# A helical minibinder against an anti-sigma factor antagonist

Our target was an anti-sigma factor antagonist from an unclassified Ignavibacteriales bacterium, and the sequence may represent just one domain of that protein.

The target sequence: MKFSSENREGMTIENVHLARATYNCAEEFKEILNKNITKNNFNFIVNLEECKYMDSTFLGALVSISKKLKELGGSLKIANLHSEALILFEITGMMRIFEVYKNVDEAVANFTNSVEK

The site was a largely helical surface with a hydrophobic middle, bordered by loops and charged side chains. Facing it was a 92-residue minibinder that made contact mainly through its first and third helices.

The starting binder sequence: GEEEEEEEEEEVRKAFLKAKKEFDEIQEEAIEEIKKNPNLSKEEKRKIIREAVKKAKEVVEEIIKKGENNPLYRILKLAVDFFAIIMEYYIN

Modelled complex:
Amino acid sequence: MKFSSENREGMTIENVHLARATYNCAEEFKEILNKNITKNNFNFIVNLEECKYMDSTFLGALVSISKKLKELGGSLKIANLHSEALILFEITGMMRIFEVYKNVDEAVANFTNSVEK
Amino acid sequence: GEEEEEEEEEEVRKAFLKAKKEFDEIQEEAIEEIKKNPNLSKEEKRKIIREAVKKAKEVVEEIIKKGENNPLYRILKLAVDFFAIIMEYYIN
């Protein structure tokens, strides 16, 4: 299965089970995330643990979803970004619009701490 | 061997830092122009973004030209595509 979804601590975690996240799956990914957005589910973590490569079309999907979630008062966090994608995010300034975490546990912990304040 | 790997790593780091510095400058200039002119149309904002992306592409082409066997060639070309995506974020 290319993608799986789970709920944890008020967040929806979207797991990408692809080594290469590209244009071939970007629209399917957007559709899955959009279907999971509800009035009670607008804080998401995209888990890229298995993903070694991302093209700009898939990145565009992430940006599109992030904007939609922001409009709803929610957020999109990224976990387990592979070193090449991390370099690309740093060079291009994507850290200004995405919160990136070492792993899902850290992203969840950040969310629960923010909500309690 | 090891000496060639160390030289390659240093060239990669220099190219990365140059690209990041130039991209930051291009982004800051474009974002500030959009902020100073809040009544710009979407079309006018897109023209500013297209010029920024053109400048970013020229930076990468210059870096690649200087390093004929630059190991960052694929990454730097992809970085221009990522740069275009984040610039579109700032106008929408």

Every structure and outcome here came from a prediction model, so real binding may be different. At each step, a script made one mutation in the best design so far, and the result was compared with that design.

## Where helices 1 and 3 met the target

Step 1 was L78H, on binder helix 3, where the leucine lay against target Y53 and L88. The mutant ranked better and became the best design so far. Histidine kept both contacts and added hydrogen bonds to the target's M54 backbone and E84 side chain. Nearby, binder I75 gained target I87, while binder I85 lost G60 and V63. A ring that can both pack and hydrogen bond probably suited this partly polar spot.

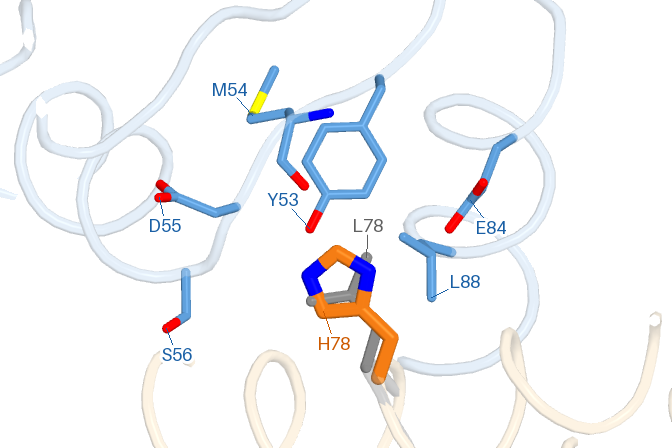
L78H near target Y53, M54, E84 and L88, with the old side chain in gray, the new one in orange and target residues in blue. Only one of the repeated predictions is pictured each time, with dashes for its possible hydrogen bonds; a bond that most other predictions lack is treated as absent in the text.

Step 2, F82S, moved one turn along the helix. The binder's phenylalanine reached across target M54, D55, S56, L59, L88, F89 and T92. The serine version was predicted to bind far worse. It touched only S56, and binder H78 traded its hydrogen bond to the M54 backbone for one to Y53. So small a side chain presumably left a hydrophobic pocket unfilled.

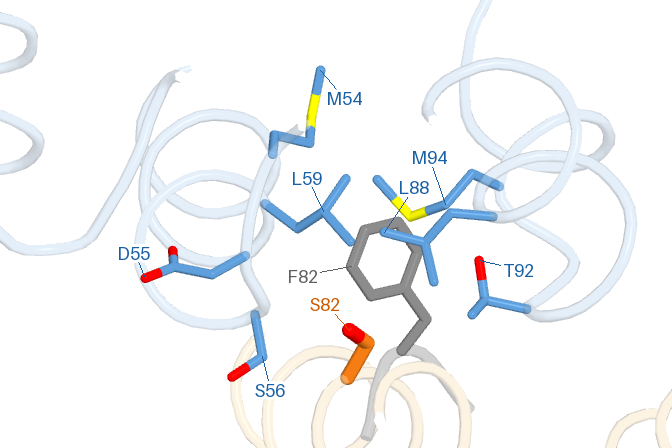
F82S among target M54, S56, L59, L88 and T92.

In step 3, K20I changed a lysine on binder helix 1 that rested against target E90 and I91. This design underperformed in silico. Isoleucine touched the same residues, and binder A79 picked up I91, so the contacts alone did not explain the result. Perhaps a long, positively charged side chain is a better neighbor for acidic E90.

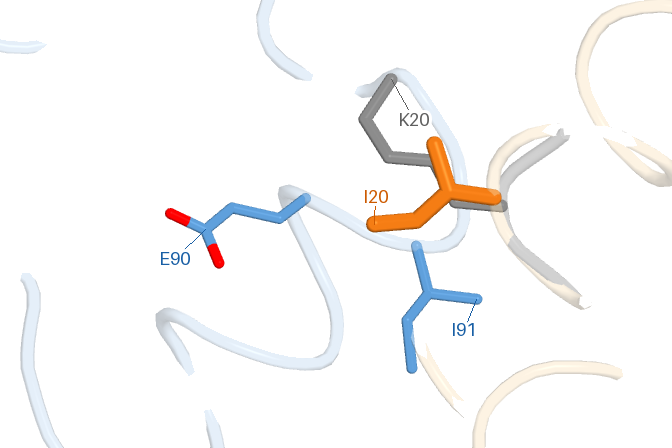
K20I beside target E90 and I91.

Step 4 tried F82L, replacing the ring that spanned the pocket from target M54 to T92. It ranked far worse. Leucine held L59, L88 and T92 and reached M94, but lost M54, D55, S56 and F89. Binder H78 also lost L88 and its bond to the M54 backbone. Hydrophobic character alone was apparently no substitute for the ring's reach.

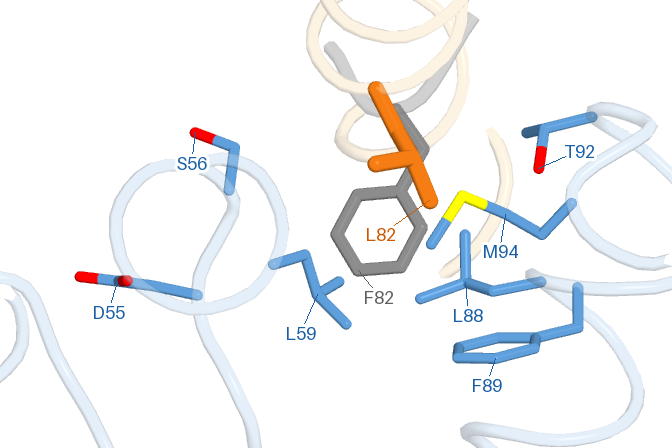
F82L among target S56, L59, L88, F89, T92 and M94.

## Along helix 3

Step 5 was Y73L, at a binder tyrosine that had no consistent contact with the target. The mutant outperformed its parent in silico and was carried forward alongside L78H. Leucine made no lasting contact either, and the neighboring binder R74 lost its salt bridge to target E84. The interface offered no explanation for the gain, which may have come from within the binder's own fold.

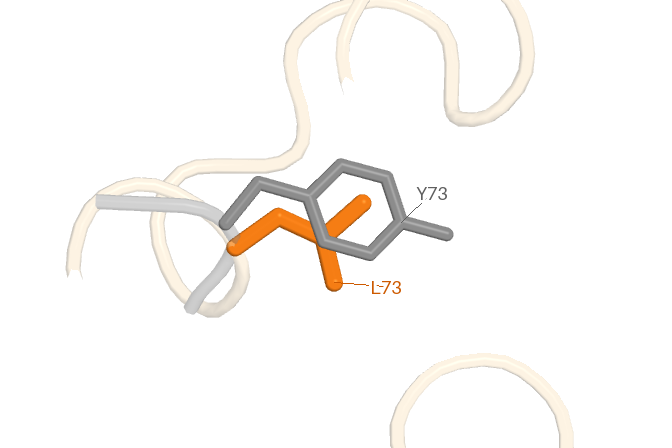
Y73L on the binder, with no target residue close enough to be drawn.

With that design as the base, step 6 made F82V, at the phenylalanine lying between target M54, L59, L88 and their neighbors. Valine gave a poorer predicted binder. It touched S56, L59, L88, T92 and M94, but not M54, D55 or F89. Helix 1 gained contacts with target E90 and R96, which evidently did not make up for the missing ring.

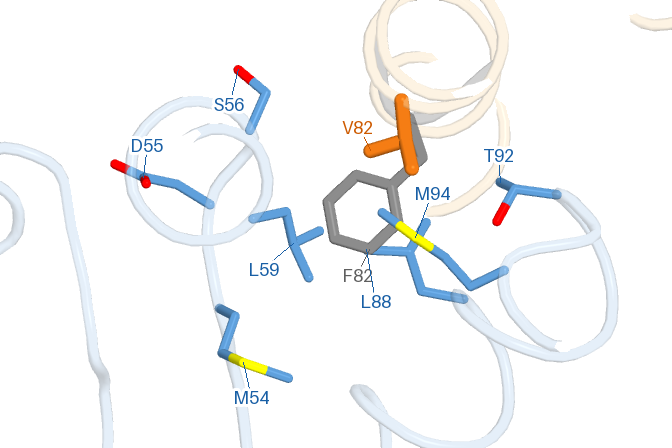
F82V among target M54, S56, L59, L88, T92 and M94.

Step 7, F82E, put an acidic side chain in place of the same ring and its broad contact with the pocket. The mutation was predicted to destabilize the complex. Glutamate retained only target L59, L88 and T92. Elsewhere, binder E28 formed a salt bridge with target R96, and binder I86 lost I97. A charge among leucines is usually costly, but glutamate fared less badly than leucine had, so the lost coverage was the likelier common cause.

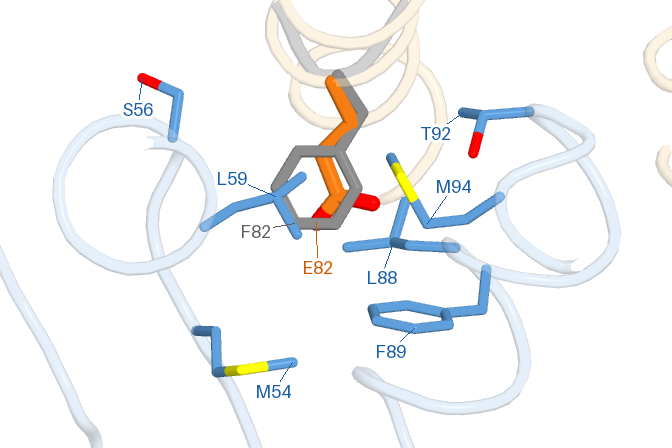
F82E among target L59, L88, F89 and T92.

Step 8 was F82I, again at the ring that reached target M54, D55 and F89 as well as the pocket's leucines. It underperformed by a wide margin in silico. Isoleucine made the same contacts as valine, while binder H78 stopped resting on target Y53 and binder I85 lost L59. Once more, a branched side chain seemed unable to cover what the flat ring had covered.

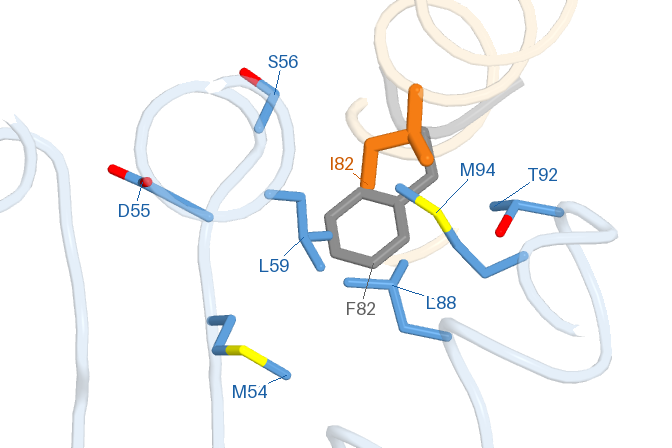
F82I among target M54, S56, L59, L88, T92 and M94.

## Around target R96

Step 9 brought I86F, farther along binder helix 3, where isoleucine touched target T92, G93, M94 and I97. This was a better predicted binder, and it joined L78H/Y73L in the best design so far. The ring lay against G93, R96 and I97, giving up T92 and M94. Binder I85 gained target S56, and binder D24 lost its salt bridge to R96. Glycine leaves an open patch and arginine can lie along an aromatic ring, so the surface plausibly suited a broad, flat side chain.

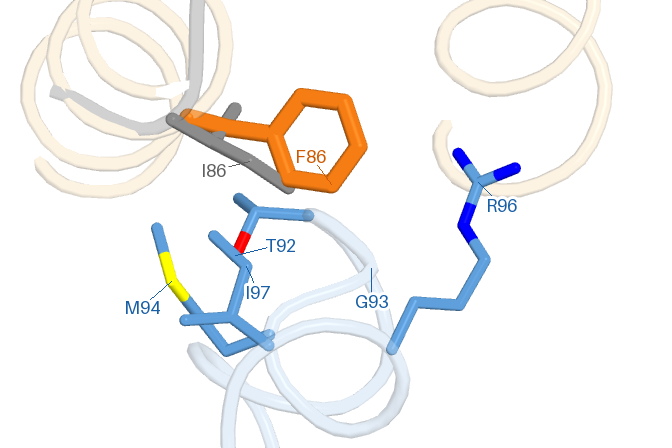
I86F near target T92, G93, M94, R96 and I97.

In step 10, D24R reversed the charge of a helix 1 aspartate that now only grazed target R96. The ranking was essentially unchanged, and the aspartate stayed. Arginine found no stable partner on the target, and binder I85 lost S56. Position 24 seemed to contribute little in this design.

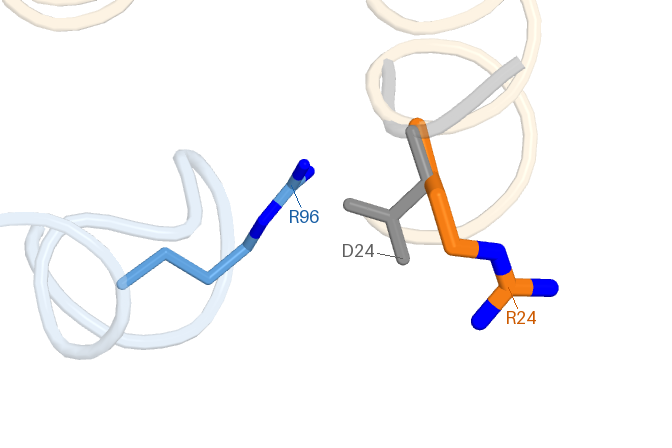
D24R near target R96.

Step 11 was E28D, shortening a helix 1 glutamate that was also at the limit of contact with target R96. Predicted binding stayed about level, so the mutation was not kept. The aspartate did form a salt bridge with R96. At an exposed edge, where water competes for charges, such a pair may be worth very little.

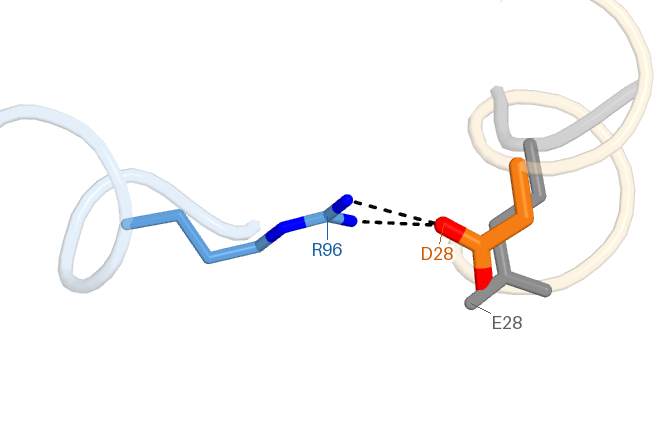
E28D near target R96.

## The pocket and its margins

Step 12 repeated F82V, now with F86 present and the original ring still spanning target M54 to T92. It ranked worse. Valine reached only L59, T92 and M94, and binder I85 lost target S56, although binder N92 gained a backbone hydrogen bond to K67. The ring at 86 apparently could not stand in for the one at 82.

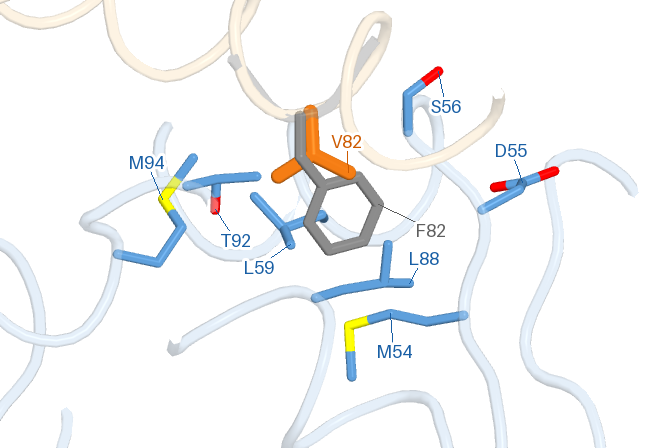
F82V in the F86 design, among target M54, S56, L59, L88, T92 and M94.

Step 13, F86M, replaced the binder ring lying on target G93, R96 and I97. The mutant was predicted to bind far worse. The binder shifted on the target, and methionine touched V63 instead. On helix 1, F16, K20 and F23 lost their respective contacts with target I87, E90 and I91, while helix 3 gained contacts with I91 and D55. A flexible chain may have fixed the binder's position less well than either isoleucine or phenylalanine.

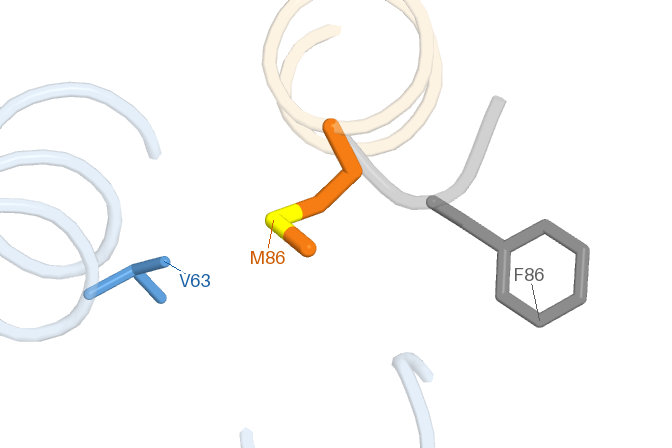
F86M near target V63, with the old binder laid onto the new pose.

Step 14 made N69G in a binder loop, where the asparagine had no regular contact with the target. The design performed much like its parent in silico and was set aside. Glycine made no such contact either, and the loop seemed to tolerate the extra flexibility.

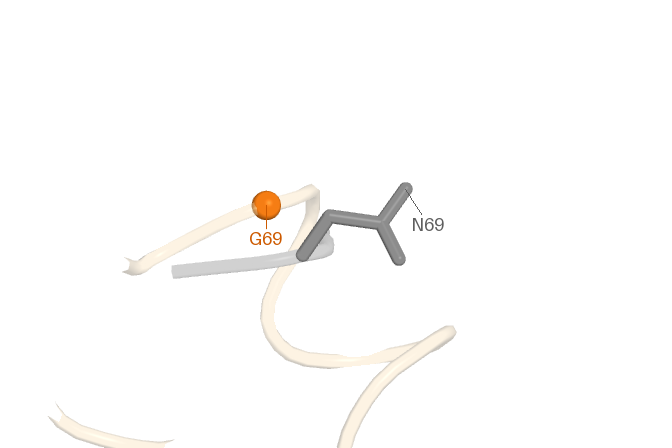
N69G on the binder, with no target residue near enough to be shown.

Step 15 was K20R, at the binder lysine alongside target E90 and I91. The two designs ranked about the same, and lysine remained. Arginine kept I91 but lost E90. Taken with K20I, this suggested that a long, basic side chain mattered more than direct contact with E90.

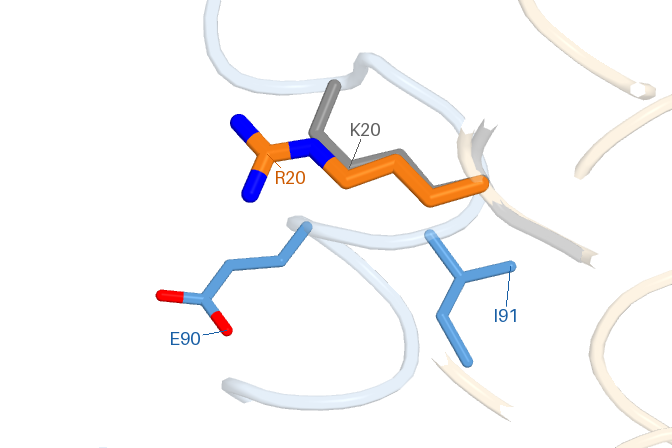
K20R beside target E90 and I91.

In step 16, A79F enlarged an alanine on binder helix 3 that only brushed target L88, I91 and T92. The mutation was predicted to destabilize the complex severely. The ring pressed against L88 and I91, and binder I85 regained target V63, but binder I75 lost E84 and F82 lost M54. There was probably too little room, so that the added bulk displaced its neighbors.

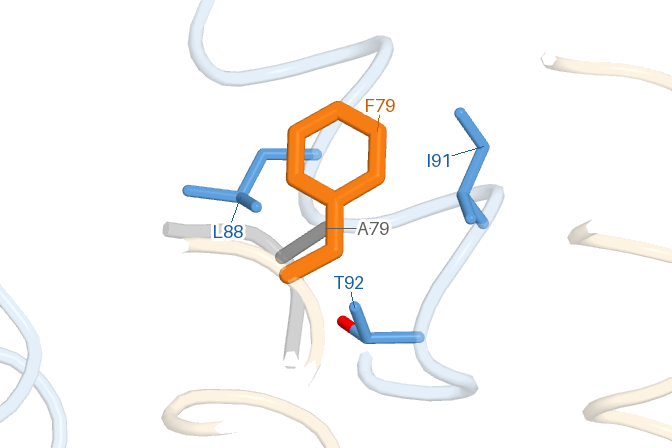
A79F facing target L88, I91 and T92.

Step 17, N92H, changed the binder's C-terminal residue, which made only glancing contact with target K67. Predicted binding hardly moved, and the mutation was not adopted. Histidine was just as loosely associated with K67, as one might expect at a mobile chain end.

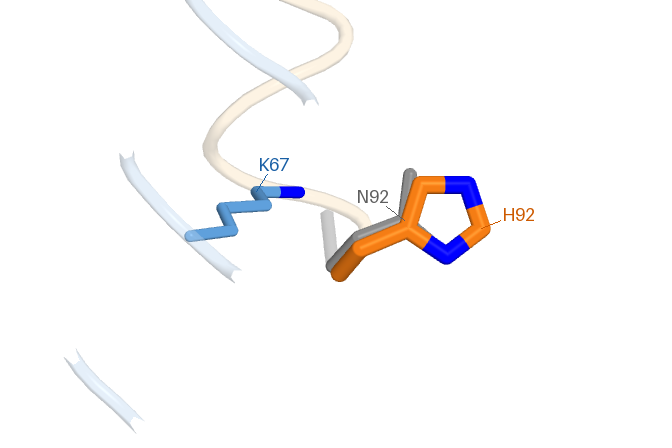
N92H near target K67.

## The interface as a whole

The best design overall was the one from step 9, carrying Y73L/L78H/I86F. It ranked far better than the start, and its interface was predicted with confidence.

The final binder sequence: GEEEEEEEEEEVRKAFLKAKKEFDEIQEEAIEEIKKNPNLSKEEKRKIIREAVKKAKEVVEEIIKKGENNPLLRILKHAVDFFAIFMEYYIN

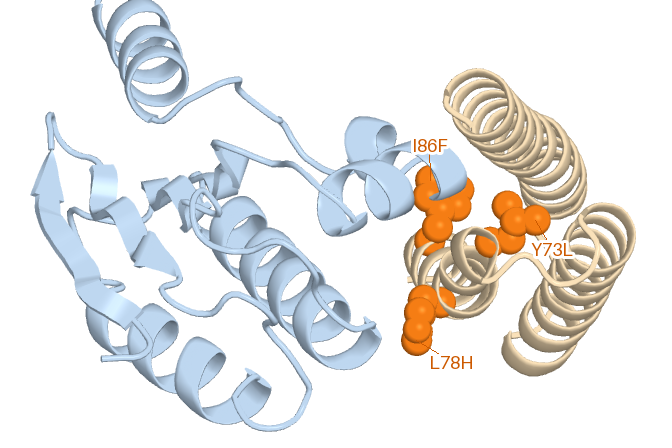
The whole final complex, with the target in pale blue, the binder in pale orange and the side chains that differ from the start as orange spheres.

So what did this target want? The predictions favored aromatic side chains along binder helix 3. The clearest case was F82, in the pocket around target M54, L59, L88 and F89, where every replacement tried ranked worse. They also favored phenylalanine at 86, over target G93, R96 and I97, and histidine at 78, against target Y53 and L88. That histidine's hydrogen bond partners varied between models, with Y53 filling the role in the final one. Away from the interface, leucine was preferred to tyrosine at 73, for reasons that remained unclear.

Around this core, binder F16 and F23 covered target I87, I91 and T92, while binder Q27 hydrogen bonded to R96 and the T92 backbone. Binder I75, I85 and Y89 extended the hydrophobic contact along helix 3. None of these was mutated, so their importance rested on the modelled contacts alone.

The predictions favored keeping binder position 79 small and position 20 long and basic. They argued against giving up the ring at 82, and against methionine at 86, phenylalanine at 79 and isoleucine at 20. The mutations tried at binder positions 24, 28, 69 and 92 made little difference, even when one added a salt bridge. On this surface, the model mostly rewarded side chains whose shape fitted the space available.